# Substitutions in a minibinder against a Gfo/Idh/MocA family oxidoreductase

The target was a Gfo/Idh/MocA family oxidoreductase, possibly a single domain of it. Its site consisted of largely hydrophobic strands flanked by helices and loops bearing several charged residues.

Target sequence: MANIGLIGTGTIGSGVIKILKKNSDLIRKRAGVEINLKKVCDVKLENAKKLGIGKENLTTDYNDILNDKEIDIVVELIGGYEPAKTIILKAMQKGKHVVSANKAVIAKFGPELFEAAQKNKVNFYFEAAVGGCIPILNALQGNYQAERINA

Starting 63-residue minibinder: MREELRREFREAQEKLPDDVIEAFMIIFDLIKVFGKMDGIEPDYPDLLELMIELMKEELKENQ

Backbone model:
Amino acid sequence: MANIGLIGTGTIGSGVIKILKKNSDLIRKRAGVEINLKKVCDVKLENAKKLGIGKENLTTDYNDILNDKEIDIVVELIGGYEPAKTIILKAMQKGKHVVSANKAVIAKFGPELFEAAQKNKVNFYFEAAVGGCIPILNALQGNYQAERINA
Amino acid sequence: MREELRREFREAQEKLPDDVIEAFMIIFDLIKVFGKMDGIEPDYPDLLELMIELMKEELKENQ
């Protein structure tokens, strides 16, 4: 079981919650991993509640995710520069892996974020931010050039 | 086999909204991170097949 903290329940975040809730059996069968939405964070909790996330798994304070030692991965779906950049850096400093779809923060602060991931020995994956599905299709053609940051 | 998988992925992708595709890409990244945490190297063809299945399940519900 792998515990994630999801931050941002807009359109993309709600989509992620839906996919995970609908397909947990298929993902477990095919990938061999159970993905657990341990905490879901947003300033407005209505979307997460409508999607069936229980009150004990909801928060309006992203520090509840960052300070939870059982959370292995932070998914950043806020967009923009701040507080997204601060959340990503703090997650890395606390030894958490980061997945993000945030084109803006990566375009402007990518080298700093990549360095922080390396220094803290965590993974930073952002394929959703890099032209949608283009990196996957290029990798299958042998033309993949985008660098992944690994610890 | 890889050309067939690319075609199937594109066909499913074209039928789904962009925000739904971005959500699937988050799932793709999550599975890769979990593989790395367990010391499992990702097999991209297997992962692409899973992503296609997930997208097809979504298409079935949207008709």

Binder helix 2 lay across the strands, helix 3 ran beside target Lys22 through Arg30, and helix 1 reached target Cys133. Below, target residues are labelled as such, and all others belong to the binder. Nothing here was measured; every structure and outcome was predicted. Each variant was built on the running best, initially the starting design, and its substitutions were carried forward only if it improved on that design.

## Variant 1

D19S/E22R/F34Y/L54E was predicted to be deleterious. On helix 3, Glu54 formed a salt bridge with target Lys22 but lost leucine's packing against target Leu26 and Ile27. On helix 2, Arg22 brought a like charge near target Lys103, and Tyr34 exchanged several hydrophobic contacts for a hydrogen bond to the backbone of target Met1. Repulsion and lost packing may have outweighed the new polar contacts.

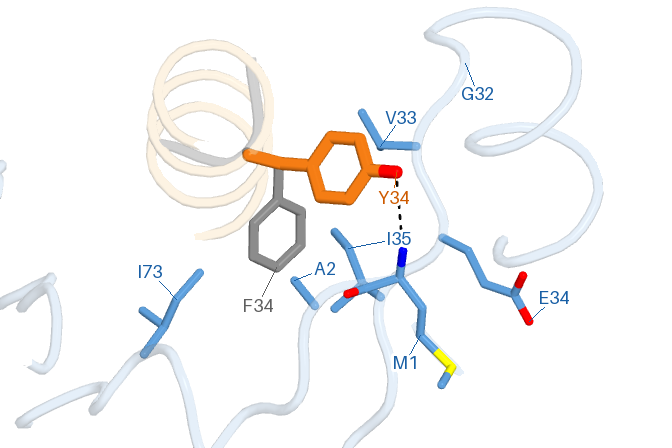
F34Y near target Met1, Ala2 and Val33, with the old side chain gray, the new one orange and target residues blue. Each close-up shows one of several predicted models, with close polar atoms joined by dashes; the discussion ignores those that don't recur across predictions.

## Variant 2

R2E/F24S/I27M/L30I was expected to be a much weaker binder. On helix 2, Ser24 only grazed target Ile19, which the phenylalanine had rested against. Met27 still met target Ile19 and Leu20, while Ile30 traded target Ile73 for target Ile35. Reshaping three neighboring hydrophobic side chains probably loosened the fit, though no single one could be blamed.

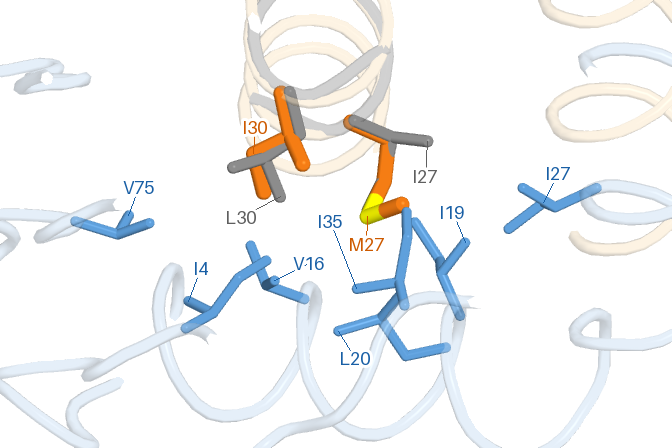
L30I and I27M among target Ile4, Ile19, Leu20 and Ile35.

## Variant 3

R6T/A23S/V33I/E61D was predicted to be neutral. Ser23 was small enough to stay against target Gly15 and Val16, and it hydrogen-bonded to the backbone of target Ile12. Ile33 kept valine's partners, Asp61 preserved the salt bridge to target Lys22, and Thr6 reached target Leu137.

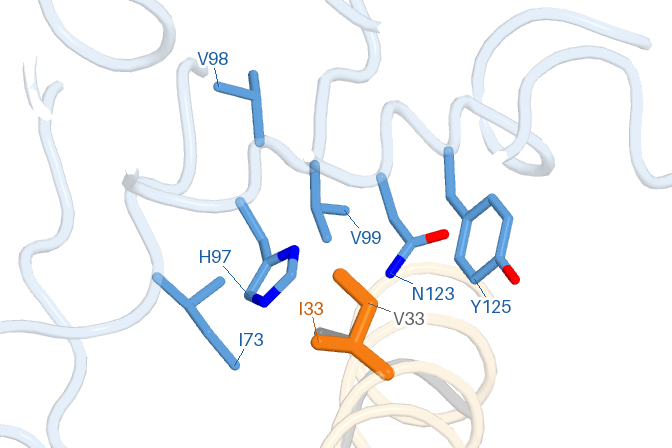
V33I beside target Ile73, His97 and Tyr125.

## Variant 4

With Q13L/M25K/I27M/L30F, the modelled interface deteriorated sharply. Lys25 hydrogen-bonded to the backbone of target Val130 and Gly132, but placed a charge where methionine had packed. Met27 lost target Leu20, which the bulkier Phe30 now touched instead of target Ile73 and Val75. Crowding along helix 2 and the cost of desolvating lysine were both plausible causes.

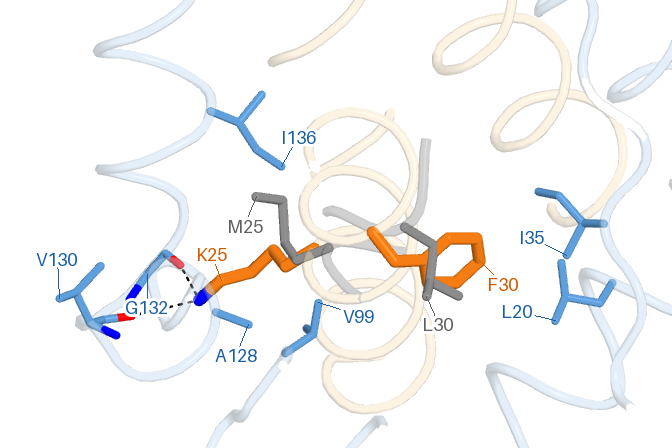
M25K and L30F with target Leu20, Ile35, Val130 and Gly132.

## Variant 5

I31T/F34A left predicted affinity essentially unchanged. Thr31 only brushed target Ile27 and Ala31, and Ala34 retained just target Val33 from the ring's hydrophobic patch. Met37 picked up target Ala2, perhaps compensating in part. Bulk at this end of helix 2 appeared dispensable.

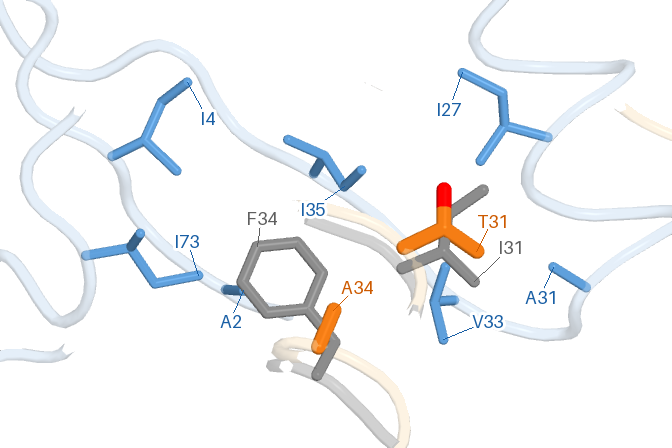
F34A and I31T near target Ala2, Ile27, Ala31 and Val33.

## Variant 6

The predicted effect of I26V/F28Y was negligible. The shorter Val26 kept target Val16 but withdrew from target Val75, Leu77, Val99 and Ala128. Tyr28 found no lasting partner, and the salt bridge from Lys32 to target Glu127 disappeared. These contacts apparently contributed little on balance.

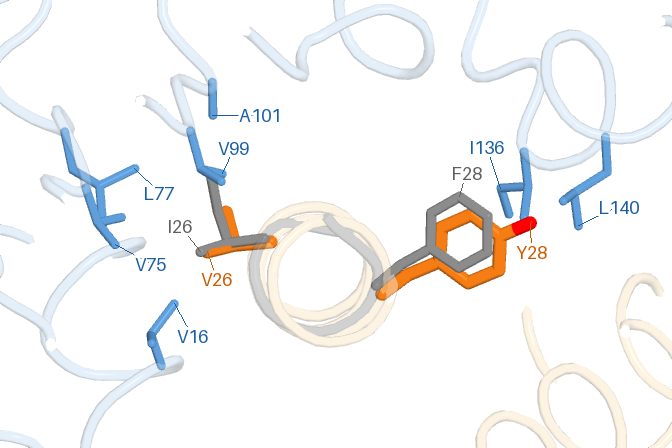
I26V and F28Y with target Val16, Val75, Leu77 and Ile136.

## Variant 7

I21T/F28I/E53D/E57D was expected to reduce affinity. On helix 3, the shorter Asp53 held the salt bridge to target Arg30 but no longer lay against target Leu26. On helix 2, positions 28 and 29 both stopped packing against target Glu127. These losses may have outweighed new contacts from Tyr44 and Leu47 to target Leu140.

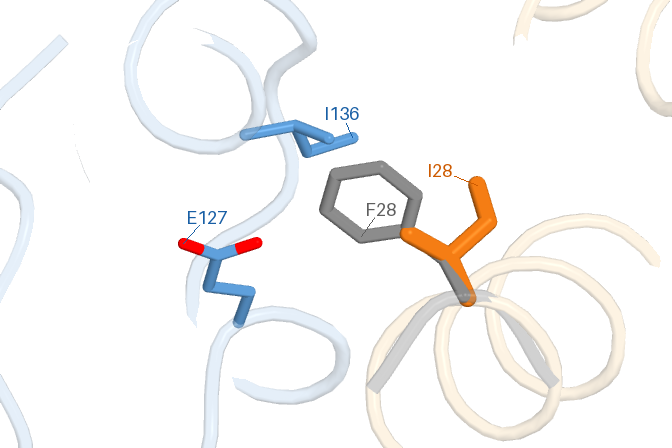
F28I beside target Glu127 and Ile136.

## Variant 8

R6A/D19F/I21L/L50E had a strongly negative predicted effect. Glu50 occupied leucine's place against target Leu26 and Arg30, while neighboring Glu53 lost its salt bridge to that arginine. A carboxylate in this partly hydrophobic spot was the likeliest cause, since Phe19 kept target Thr11 and Ala6 and Leu21 made only glancing contact.

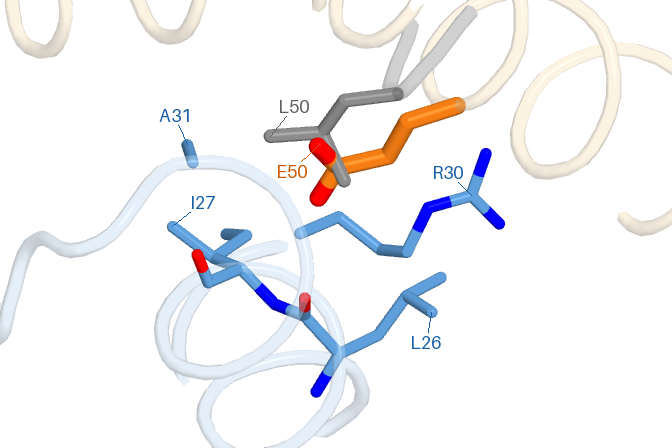
L50E against target Leu26, Ile27 and Arg30.

## Variant 9

A23S/I26V was expected to bind about as well as the running best. Ser23 again hydrogen-bonded to the backbone of target Ile12, and Val26 again touched only target Val16. Asp29 gained a hydrogen bond to the backbone of target Ala128. Both substitutions thus seemed tolerated in more than one combination.

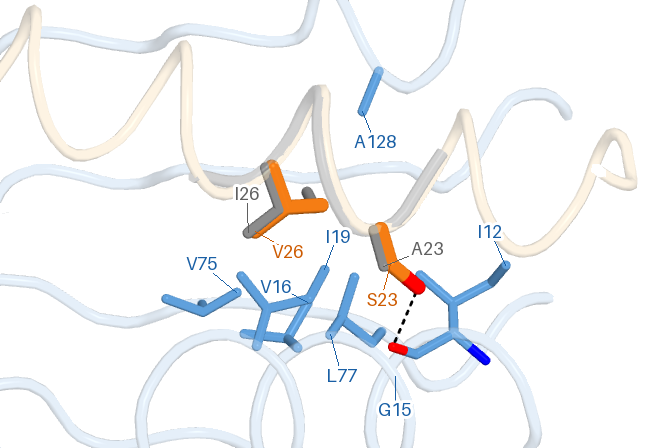
I26V and A23S near target Ile12, Gly15 and Val16.

## Variant 10

R6I/E22V/K32E/L54M was expected to enhance affinity and became the running best. On helix 1, Ile6 settled against target Leu137 and Leu140, a patch that arginine had scarcely reached. Val22 offered target Ile12 a nonpolar partner in place of an acid. Glu32 gave up lysine's salt bridge with target Glu127, now a nearby like charge, and paired with target Arg148. Met54 kept target Asn23 and Ile27.

Better hydrophobic matching plausibly helped, but the individual contributions were not separated. All four substitutions were carried forward.

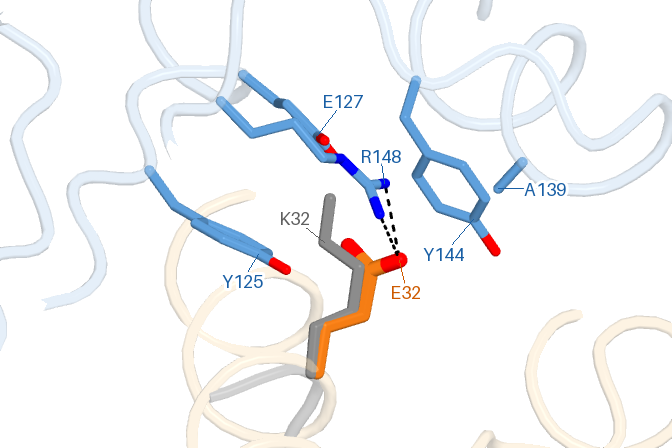
K32E among target Tyr125, Glu127 and Arg148.

## Variant 11

The modelled interface deteriorated with I26K/I27M. Lys26 hydrogen-bonded to the backbone of target Ser100 and Glu127, while Asp29 lost its own bond to the latter. Met27 shifted from target Leu20 to target Ile27. Burying a charge beside target Val16 and Val99 was probably costly, and methionine may also have fitted poorly.

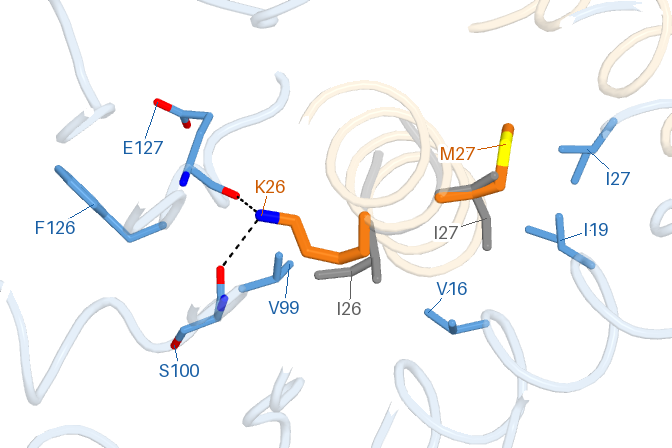
I26K and I27M with target Val16, Ile19, Ser100 and Glu127.

## Variant 12

I31N/K36I was expected to be a weaker binder. Ile31 had rested on target Ile27, whereas Asn31 only skimmed the surrounding hydrophobic surface. Ile36 gained packing against target Tyr125, replacing lysine's faint contacts with target Asn123 and Asn150. Because threonine had been tolerated at position 31, the cost may have come from the more polar amide or from removing Lys36.

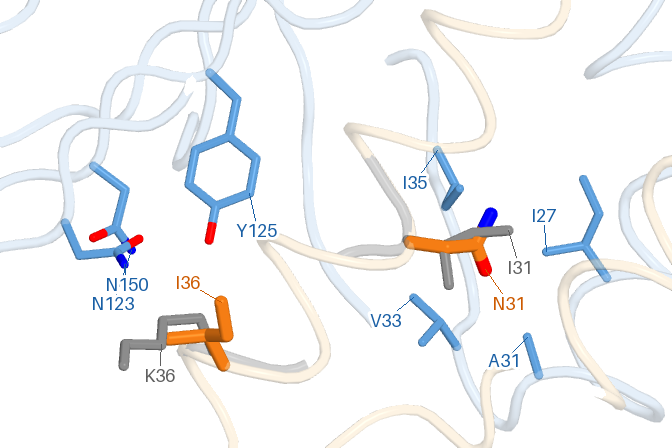
I31N and K36I near target Ile27, Ala31, Asn123 and Tyr125.

## Variant 13

Q13N/D46Q made no appreciable difference to predicted affinity. The shorter Asn13 on helix 1 drew back from target Gly132, and Gln46 on helix 3, like the aspartate before it, hardly reached target Arg30. Both positions appeared peripheral.

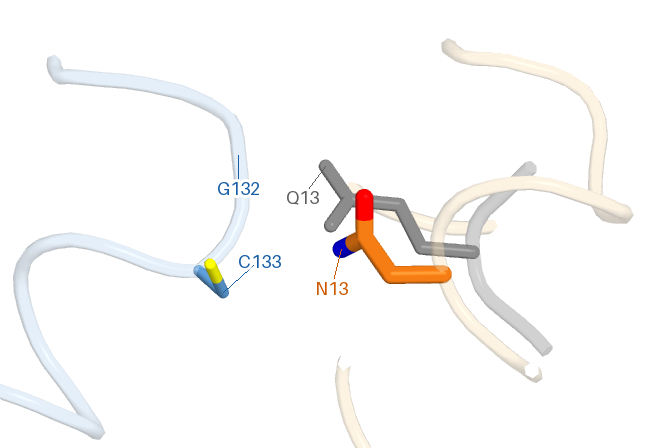
Q13N beside target Gly132 and Cys133.

## Variant 14

For I31V/L50M, the prediction was neutral. Val31 leaned on target Ala31 instead of target Ile27, and Met50 reproduced leucine's contacts with target Leu26, Ile27 and Arg30. These conservative nonpolar replacements seemed to preserve the fit.

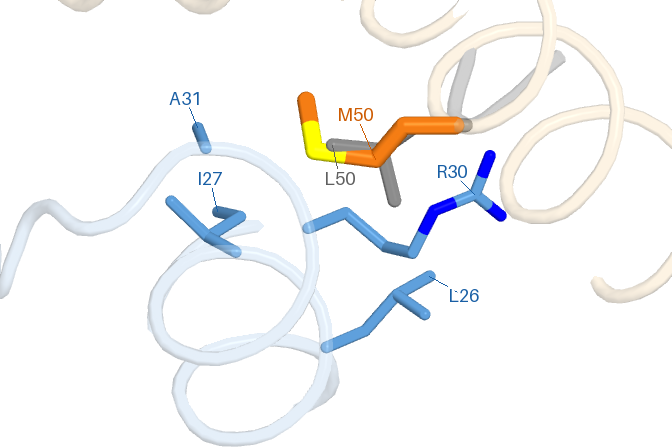
L50M against target Leu26, Ile27 and Arg30.

## Variant 15

I27D/E32L was predicted to be severely deleterious. The binder could no longer be placed reliably, so its new contacts were unknown. Ile27 had nestled against target Ile19 and Leu20, a poor environment for aspartate, and leucine could not replace the salt bridge from Glu32 to target Arg148. Either change could have contributed, with charge burial the likelier problem.

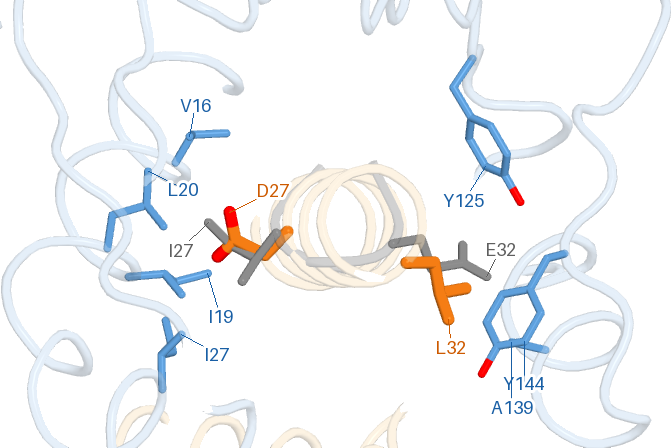
I27D and E32L with target Ile19, Leu20 and Tyr125.

## Variant 16

The predicted effect of Y44R/L50F, both on helix 3, was negative. Arg44 kept target Ala139 and formed a salt bridge with target Glu127, but approached the like charge of target Arg148. Phe50 retained leucine's partners, while Glu49 lost its salt bridge to target Arg30 and Met54 lost target Ile27. Repulsion, or displacement of neighbors by the ring, might have been responsible.

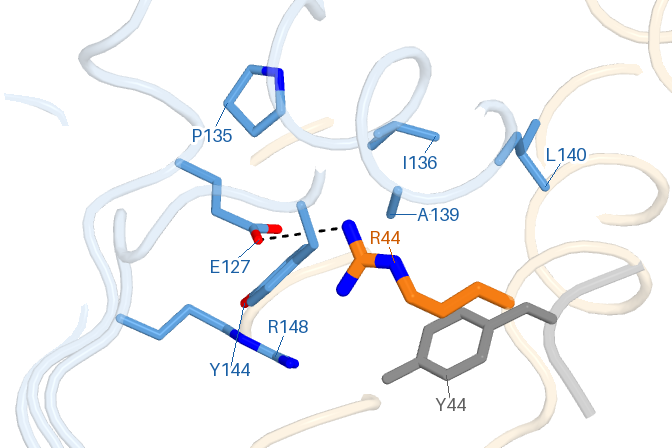
Y44R among target Glu127, Ala139 and Arg148.

## Variant 17

L30I/F34Y/E41A/E53K left the modelled interface about as good as before. Ile30 stayed in hydrophobic surroundings at target Ile35 and Val75, and Tyr34 added a hydrogen bond to the backbone of target Met1. Loop position 41 still had no stable partner. Lys53 lost the salt bridge to target Arg30 but kept target Leu26, suggesting that this bridge was dispensable or its loss offset.

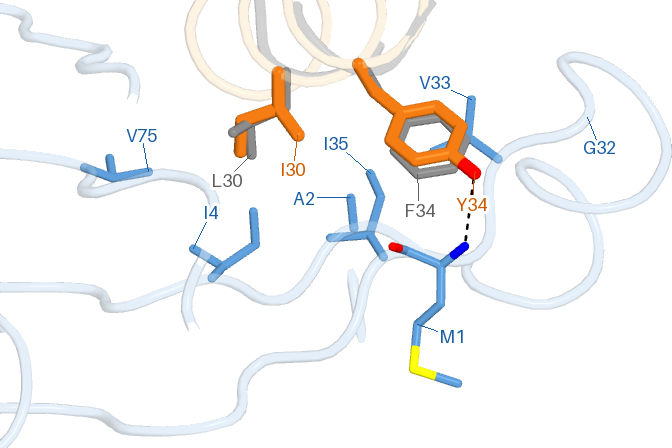
F34Y and L30I near target Met1, Val33, Ile35 and Val75.

## Variant 18

With I26V/F34A, the modelled interface improved, and both substitutions joined the running best. Val26 retained only target Val16, and Ala34 only target Val33. Elsewhere, Gln13 and Met25 gained target Cys133 as Arg10 lost it, and Lys36 reached target Asn123.

Smaller side chains may have let helix 2 settle differently, but the contacts did not clearly explain the gain. Each substitution had appeared in neutral variants of the starting design, so the benefit seemed to depend on their pairing or on context.

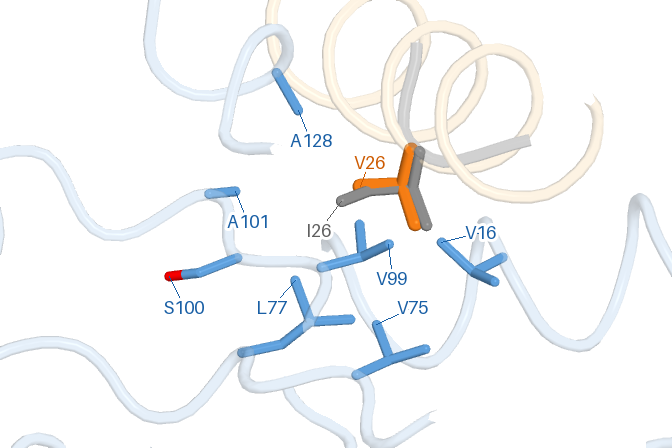
I26V with target Val16, Val75, Leu77 and Val99.

## Variant 19

V22I/I40L/Y44L/L48V was expected neither to enhance nor to reduce affinity. Ile22 stayed on target Ile12, and Leu40 in the loop remained at the fringe of the interface. Leu44 kept target Ala139 and Leu140, and Val48 kept the latter, suggesting that this patch accepted several nonpolar shapes.

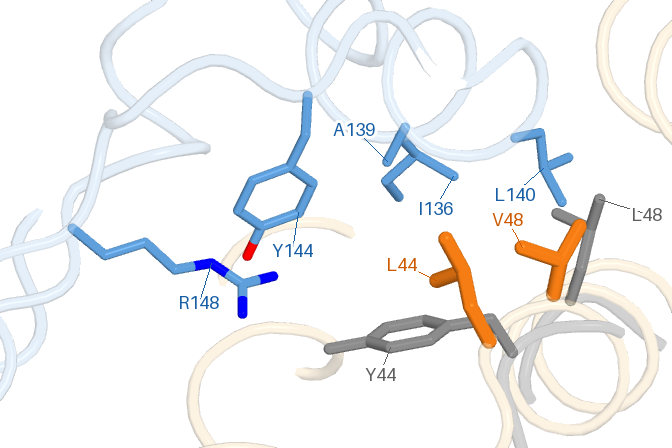
Y44L and L48V beside target Ala139 and Leu140.

## The overall best design

Variant 18, carrying R6I/E22V/I26V/K32E/F34A/L54M relative to the start, was the overall best. It was expected to be a much stronger binder than the starting design, and its interface was predicted with confidence.

Final sequence: MREELIREFREAQEKLPDDVIVAFMVIFDLIEVAGKMDGIEPDYPDLLELMIEMMKEELKENQ

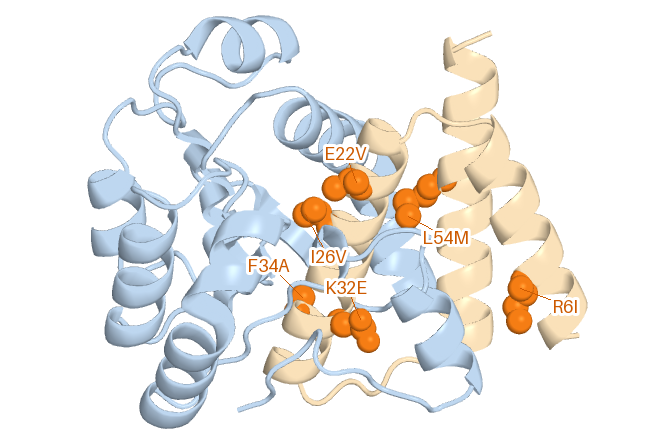
The final complex, with the target pale blue, the binder pale orange and side chains that differ from the start as orange spheres.

## What the predictions favored

The predictions favored an aliphatic face on helix 2: valine or isoleucine at 22 against target Ile12, Val26 against target Val16, Ile27 against target Ile19 and Leu20, and leucine or isoleucine at 30 against target Val75. Small residues suited position 23, and Ala34 paired with Val26 outperformed the bulkier originals. Along the polar edge, Asp29 hydrogen-bonded to the target backbone and Glu32 paired with target Arg148.

On the flanking helices, the favored designs placed Ile6 against target Leu137 and Leu140, and hydrophobic side chains at 44 and 48 near target Leu140. Leucine or methionine at 50 and 54 covered the surface around target Ile27.

The main thing to avoid was charge at packing positions 25, 26, 27, 50 and 54, although each was tested only alongside other substitutions. Met27, Ser24, Asn31 and phenylalanine at 30 or 50 likewise appeared only in variants predicted to be weaker. Extra hydrogen bonds, salt bridges or bulk did not reliably improve the modelled interface.